# An antibody Fv against ferric uptake regulation protein

Target, ferric uptake regulation protein: MTDVAKTLEELCTERGMRMTEQRRVIARILEDSEDHPDVEELYRRSVKVDAKISISTVYRTVKLFEDAGIIARHDFRDGRSRYETVPEEHHDHLIDLKTGTVIEFRSPEIEALQERIAREHGFRLVDHRLELYGVPLKKEDL

Starting Fv, with heavy (H:) and light (L:) chains each numbered sequentially: VH: QITLKESGPTLVKPTQTLTLTCTFSGFPLKPSDPGVSWIRQPPGKALEWLALILNPNLKDNNPSLKSRLTVTKDTSKNQVVLTMTNMDPVDTATYYCARIFGPVDYDYWGQGTLVTVSS VL: DIQMTQSPSSLSTSVGDRVTITCRASQGIEFDLAWYQQKPGKAPKLLIYEADELHSGVASRFSGSGSGTDFTFTISSLQPEDVATYFCQQSDFVPFTFGQGTKLEIK

Here is the predicted structure of the unmutated complex.
Amino acid sequence: MTDVAKTLEELCTERGMRMTEQRRVIARILEDSEDHPDVEELYRRSVKVDAKISISTVYRTVKLFEDAGIIARHDFRDGRSRYETVPEEHHDHLIDLKTGTVIEFRSPEIEALQERIAREHGFRLVDHRLELYGVPLKKEDL
Amino acid sequence: QITLKESGPTLVKPTQTLTLTCTFSGFPLKPSDPGVSWIRQPPGKALEWLALILNPNLKDNNPSLKSRLTVTKDTSKNQVVLTMTNMDPVDTATYYCARIFGPVDYDYWGQGTLVTVSS
Amino acid sequence: DIQMTQSPSSLSTSVGDRVTITCRASQGIEFDLAWYQQKPGKAPKLLIYEADELHSGVASRFSGSGSGTDFTFTISSLQPEDVATYFCQQSDFVPFTFGQGTKLEIK
């Protein structure tokens, strides 16, 4: 499998976003993060690189990256949003054989089963691809 | 329809503390959603940014006023409160709250409230 | 603090004319600049953000350009309802600062 690693900056540029030095700093920090930082944590990391970055700049930049579809936002009940990069291989596909329409989906139950099966055979699962091919159900089958 | 409205006293005496409330309507203020800034305009003068508050309760202040300003948020009431201590006649201004949203800085503003500081 | 200097401070011109207002930042702000319109007794209205992006619902006669330290705001054909004061604002560095404004009038 060929892995073409694009940086967040490259993805932003491809999507027509103008990149500032402050936006580059924040993108690099998000890309290097192993956790799901919130805005405050991103700000603390950002000012270590460029002391002039404000928390408001971090917030606006994160919103811009989210609107571009490059990072994903997770809202928690404690009032903190967490952010992570969006991997392109995160979604699986259901193909309608009649029309060729592609429906994107993700099933945590399927992913958990895949990991268990690999473990039962002595493997740690590192990746998968799942494509389902079907035809629309008839009214009476629903 | 998204709206913001400032409320509080219109006259304060020097040395007193000003408390202003910004109330939202037309959308709920979510814990993770756009923040609010406070901005003032002295009569006939330029706008001056005072402070902001983001969810979850992250904030920043104009450095020249930092010791005098406190901003808080009550998400259950859709309110943001500005407190400014030791008021002086030079603080006479129209005070606005404005929403920080997406890539724009201030896309919705309140109508403003004039606060006069005099004896 | 970054100073935002607008020119001219006031301008009187005719309906249909092209209006140009400039804004200069005391240091580079790349393209983190907004333009606002403020009518007497009203709050500012956002017209342009990121130097050249037209805000939703704003008439196409308004435009912005520039980057770095020098920015220009243009009204391609002045209309009577455009009588207002216009401000630039930088959003790159705290404190976020505004220009002194340009008062636009019609002869």

All structures and binding effects described here were predicted by computation, and none was measured.

## Step 1: H:Asp33 to Gln

Relative to the starting design, H:Asp33 to Gln did not appreciably alter the predicted association with the target. The aspartate, in CDR-H1, had no steady partner, and the longer, neutral glutamine only grazed target Tyr59. Little seemed to be lost or gained, and the starting design remained the best so far.

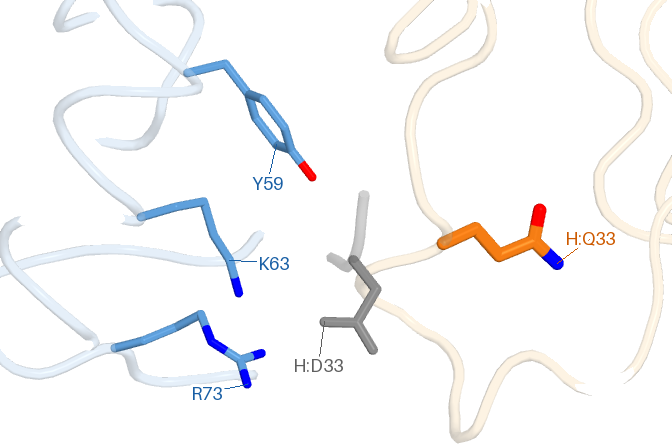
H:Asp33 to Gln beside target Tyr59, Lys63 and Arg73, with the old side chain gray, the new one orange and target residues blue. Throughout, dashed lines are the polar contacts of just the one model drawn; the text counts only contacts that most of the models share.

## Step 2: H:Ser32 to Lys and H:Leu58 to Arg

In the variant with H:Ser32 to Lys and H:Leu58 to Arg, predicted recognition of the target was poorer. H:Ser32 in CDR-H1 had made no lasting contact, whereas H:Leu58 in CDR-H2 had rested against target Val39, Glu40 and Ile55. The variant could not be placed reliably on the target. A charged arginine may have suited the valine and isoleucine poorly, but the lysine could also have contributed. Neither mutation was kept.

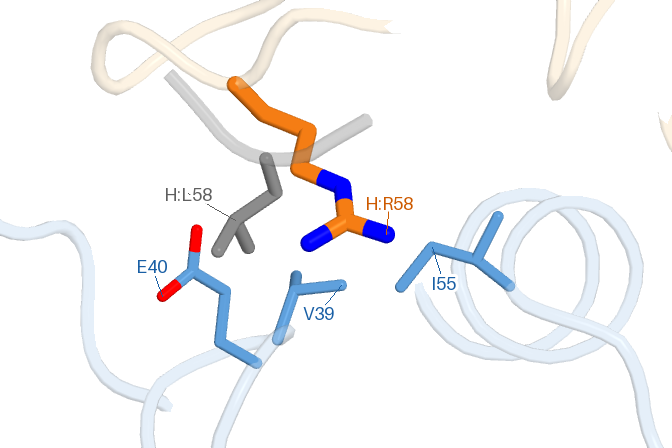
H:Leu58 to Arg, with target Val39, Glu40 and Ile55.

## Step 3: H:Gly102 to Glu

The computed verdict on H:Gly102 to Glu was that binding held steady. This CDR-H3 glycine had lightly brushed target Arg60 and Lys63. Glutamate lay against Lys63 but also brought its negative charge close to target Asp67, so repulsion may have offset the added contact. Glycine was retained.

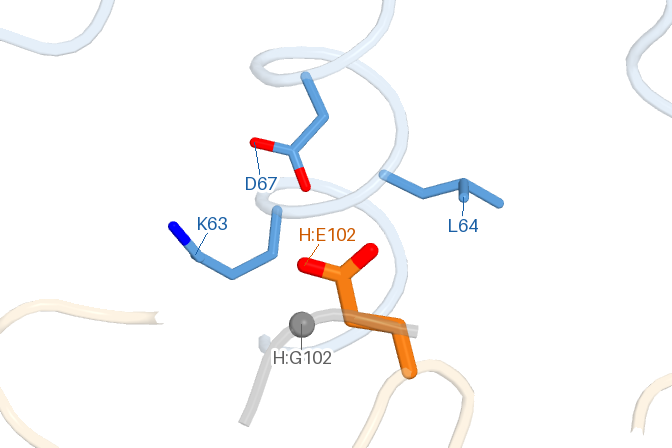
H:Gly102 to Glu, with target Lys63, Leu64 and Asp67.

## Step 4: H:Asp60 to Tyr and L:Glu30 to Tyr

H:Asp60 to Tyr and L:Glu30 to Tyr yielded a binder predicted to be about equivalent to the best design so far. In CDR-H2, H:Tyr60 settled against target Ile55, where aspartate had only skimmed Ser54 and Ile55. In CDR-L1, L:Tyr30 kept the contact with target Thr20 and reached Gln22, but lost the glutamate's hydrogen bond to the Glu21 backbone.

Elsewhere, H:Asp33 gained a hydrogen bond to target Tyr59 and a salt bridge with Lys63, and L:Asp92 gained a backbone hydrogen bond with target Ser54. These additions brought no evident net benefit, and the pair was set aside.

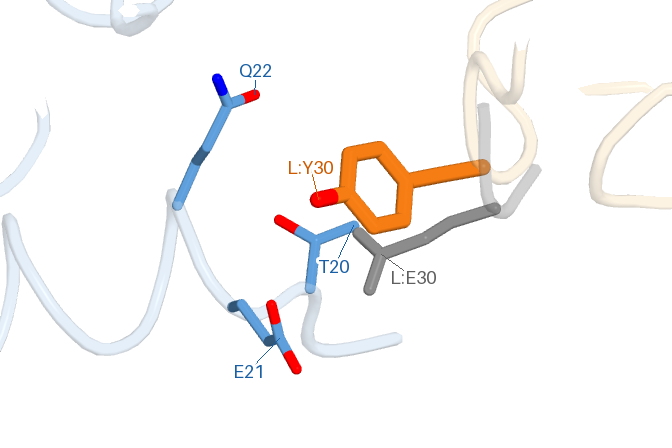
L:Glu30 to Tyr, with target Thr20, Glu21 and Gln22.

## Step 5: L:Glu30 to Ser and L:Phe31 to Val

With L:Glu30 to Ser and L:Phe31 to Val applied, binding was expected to be reduced. Both original CDR-L1 residues had leaned on target Thr20, with the glutamate also bonding to the Glu21 backbone and the phenylalanine covering Arg18. No dependable model of the new complex emerged. The shorter side chains plausibly fell short of this patch, although their effects could not be separated. Both were discarded.

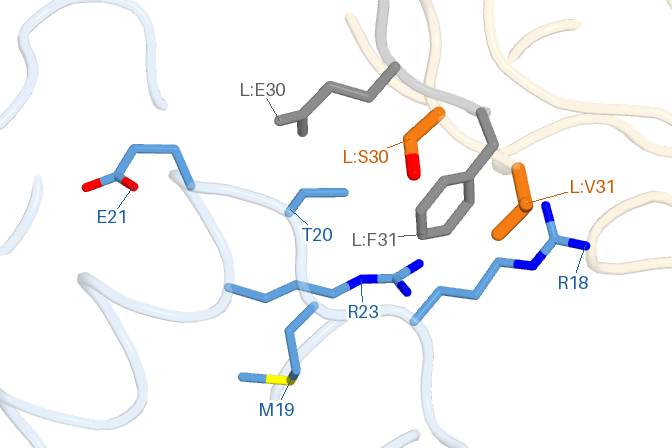
L:Phe31 to Val and L:Glu30 to Ser, with target Arg18, Met19, Thr20, Glu21 and Arg23.

## Step 6: H:Asp33 to Trp and L:Asp32 to Tyr

H:Asp33 to Trp with L:Asp32 to Tyr appeared to have little effect on predicted binding. The tryptophan met target Tyr59 from a previously unengaged position. The CDR-L1 tyrosine nestled against target Thr20 and hydrogen-bonded to it, replacing faint contacts with Thr20 and Arg23. H:Phe101 also reached target Lys63, and L:Ser91 gained a hydrogen bond to target Arg60. The contacts did not explain why these gains made no difference, and the starting design stayed in place.

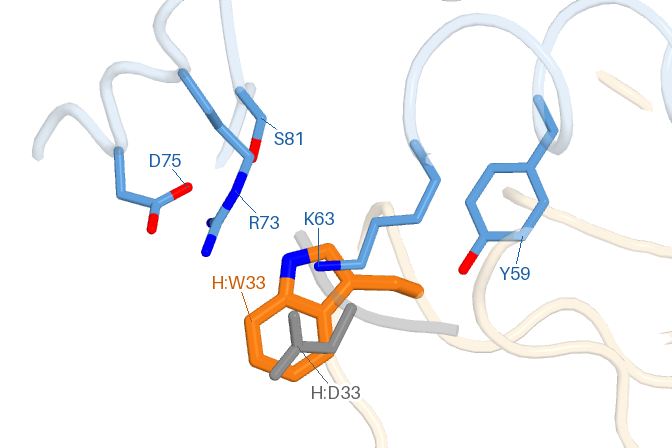
H:Asp33 to Trp, with target Tyr59, Lys63, Arg73, Asp75 and Ser81.

## Step 7: H:Asp33 to Tyr and L:Phe31 to Arg

Relative to the best design so far, H:Asp33 to Tyr with L:Phe31 to Arg weakened the predicted association. The bound arrangement became uncertain, leaving the new contacts unknown. L:Phe31 had lain against target Arg18 and Thr20, so an arginine there could have set two positive charges side by side. Since heavy-chain position 33 had tolerated glutamine and tryptophan, the arginine was the likelier cause, though it was not tested alone. The pair was dropped.

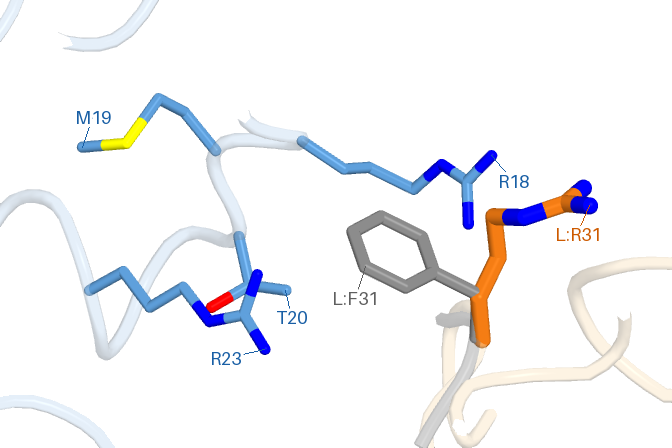
L:Phe31 to Arg, with target Arg18, Met19, Thr20 and Arg23.

## Step 8: H:Leu58 to Lys

In the H:Leu58 to Lys variant, modelled recognition of the target was poorer. Leucine had fitted against target Val39, Glu40 and Ile55, while lysine gave no trustworthy binding geometry. This single mutation supported the reading of step 2: despite the nearby glutamate, the patch seemed to prefer a hydrophobic partner to a positive charge. Leucine stayed.

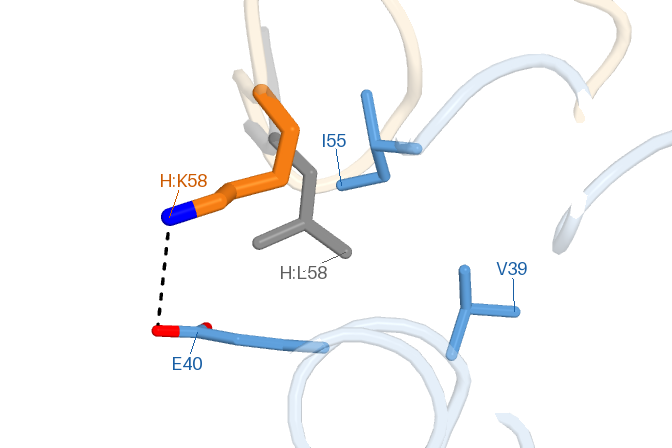
H:Leu58 to Lys, with target Val39, Glu40 and Ile55.

## Step 9: H:Asp105 to Glu and L:Glu50 to Asp

For H:Asp105 to Glu with L:Glu50 to Asp, the computed verdict was that binding worsened. H:Asp105 in CDR-H3 had formed a salt bridge with target Arg60. L:Glu50 in CDR-L2 had formed salt bridges with target Arg18 and Arg23, along with a backbone hydrogen bond to Arg18.

The variant's position on the target was unresolved. Both mutations preserved charge while changing length by one methylene group, which suggested that reach mattered at one or both sites. The original acids were kept.

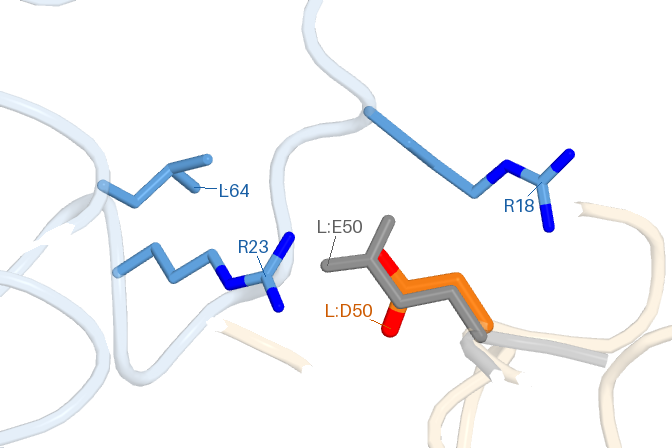
L:Glu50 to Asp, with target Arg18, Arg23 and Leu64.

## Step 10: L:Phe31 to Leu and L:Asp32 to Met

Applied together, L:Phe31 to Leu and L:Asp32 to Met yielded a binder predicted to be tighter. Leucine preserved the contacts with target Arg18 and Thr20, so an aromatic ring was apparently unnecessary. Methionine grazed target Arg23 and Arg60, where aspartate had grazed Thr20 and Arg23, and L:Ser91 gained a hydrogen bond to Arg60.

That bond had also appeared in step 6 without benefit, so the contacts offered no clear explanation. Removing a poorly paired charge from the interface may have helped. Both mutations were carried forward as the best design so far.

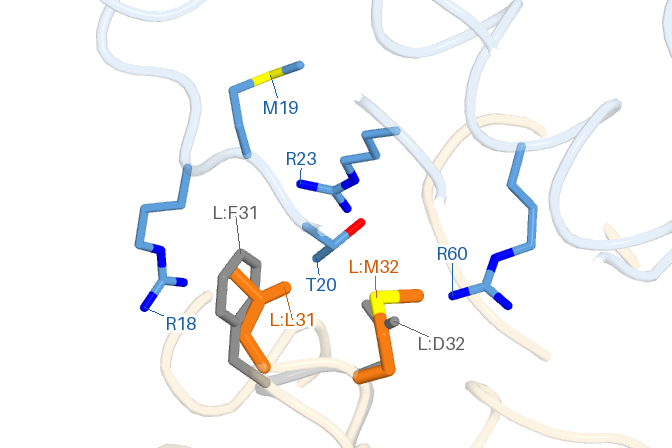
L:Phe31 to Leu and L:Asp32 to Met, with target Arg18, Met19, Thr20, Arg23 and Arg60.

## Step 11: L:Ser91 to Asp

With L:Ser91 to Asp applied, predicted binding was greatly enhanced. The CDR-L3 serine had offered target Arg60 a hydrogen bond. Aspartate sat closely against that arginine and engaged it through a salt bridge and a backbone hydrogen bond.

On the heavy chain, H:Asn57 now met target Glu40, H:Leu58 reached target Tyr43, and H:Gly102 formed a backbone hydrogen bond with target Tyr59. Fuller contact with Arg60 and closer seating of the whole Fv probably underlay the gain. The mutation was kept.

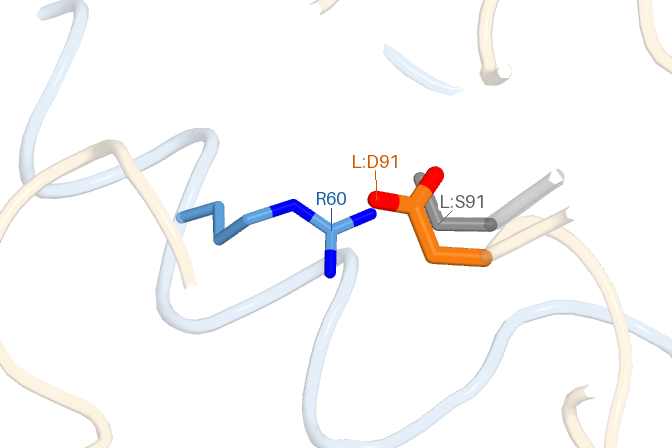
L:Ser91 to Asp, with target Arg60.

## Step 12: H:Asp60 to Thr

H:Asp60 to Thr appeared to impair predicted binding severely. The aspartate had made only glancing contact with target Ile55, and the threonine variant had no reliable bound structure, so the contacts did not account for the loss. Tyrosine had been tolerated here in step 4, in a different background, which hinted that threonine's branching near the backbone might have disturbed CDR-H2. Aspartate was retained.

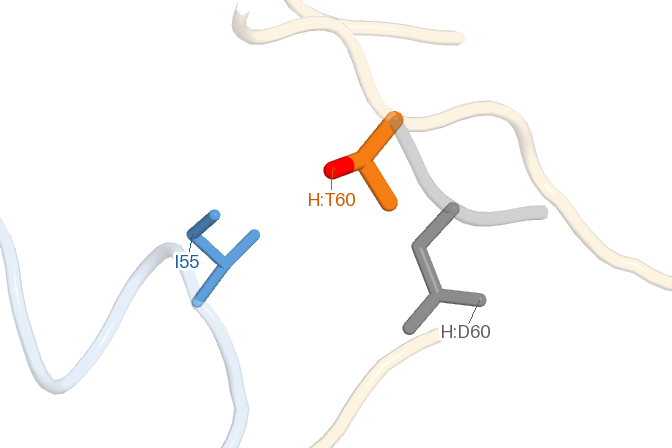
H:Asp60 to Thr, with target Ile55.

## Step 13: L:Asp91 to Tyr and L:Phe93 to Tyr

Relative to the best design so far, L:Asp91 to Tyr with L:Phe93 to Tyr left the predicted association about the same. Within CDR-L3, L:Tyr93 lay against target Lys52 as phenylalanine had. L:Tyr91 stayed against target Arg60 but lost the salt bridge and backbone hydrogen bond. Aromatic rings can pair favorably with arginine, so close contact may have mattered more here than charge, although compensation by L:Tyr93 could not be excluded. Neither mutation was adopted.

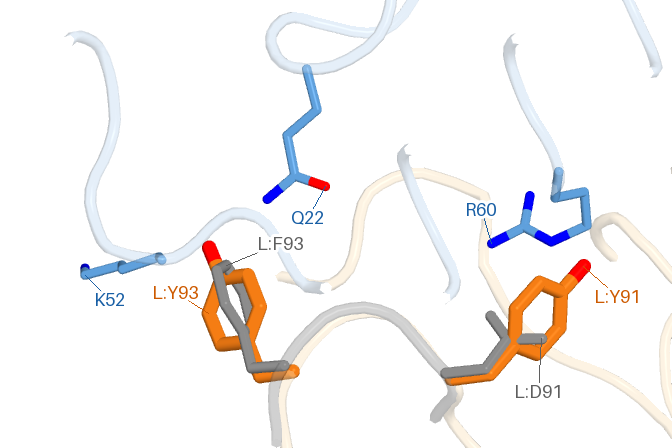
L:Asp91 to Tyr and L:Phe93 to Tyr, with target Gln22, Lys52 and Arg60.

## Step 14: H:Ser32 to Asp and H:Gly35 to Ile

In the variant with H:Ser32 to Asp and H:Gly35 to Ile, predicted recognition was better. In CDR-H1, serine had only brushed target Gly79 and Ser81, whereas aspartate lay along Arg80 and hydrogen-bonded to the Ser81 backbone. Glycine had lacked a steady contact, while isoleucine reached target Ser56 and Tyr59, probably filling unused space. Either mutation or both could have supplied the gain, and both were kept.

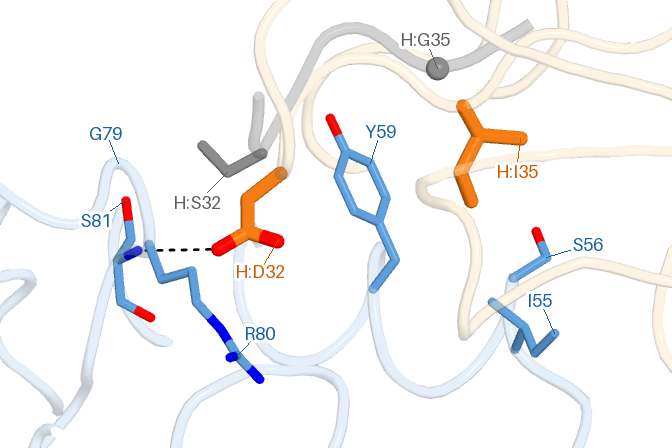
H:Ser32 to Asp and H:Gly35 to Ile, with target Ile55, Ser56, Tyr59, Gly79, Arg80 and Ser81.

## The final design

The best design overall combined H:Ser32 to Asp, H:Gly35 to Ile, L:Phe31 to Leu, L:Asp32 to Met and L:Ser91 to Asp. It was predicted to bind far better than the starting Fv, and its interface was modelled with confidence.

Final sequence: VH: QITLKESGPTLVKPTQTLTLTCTFSGFPLKPDDPIVSWIRQPPGKALEWLALILNPNLKDNNPSLKSRLTVTKDTSKNQVVLTMTNMDPVDTATYYCARIFGPVDYDYWGQGTLVTVSS VL: DIQMTQSPSSLSTSVGDRVTITCRASQGIELMLAWYQQKPGKAPKLLIYEADELHSGVASRFSGSGSGTDFTFTISSLQPEDVATYFCQQDDFVPFTFGQGTKLEIK

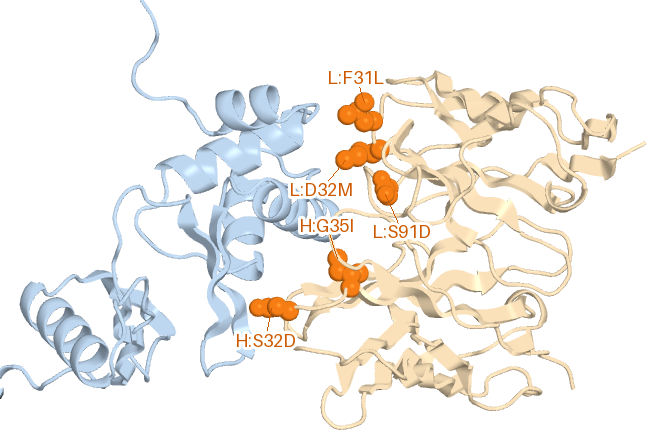
The final complex, with the target pale blue, the binder pale orange and side chains that differ from the start as orange spheres.

## What this target wants from a binder

The predictions favored acidic partners for the target's basic residues. L:Glu50, L:Asp52 and L:Glu53 paired with Arg18, and L:Glu50 also served Arg23. H:Asp105 and L:Asp91 held Arg60, H:Asp33 paired with Lys63, and H:Asp32 lay beside Arg80. Tyrosine was a plausible alternative at light-chain position 91.

They also favored hydrophobic side chains over the target's helical surface around Val39, Tyr43, Ile55, Ser56 and Tyr59, supplied by H:Ile35, H:Leu52, H:Leu54, H:Leu58, H:Ile100 and L:Phe96. Near target Arg18, Thr20 and Arg23, the preferred combination was L:Leu31 with L:Met32.

The clearest things to avoid were a positive charge in place of H:Leu58 and threonine in place of H:Asp60. Paired mutations also argued against arginine at light-chain position 31, shortening light-chain residues 30 and 31 together, and exchanging the lengths of H:Asp105 and L:Glu50. Added aromatic bulk often made new contacts without improving predicted binding.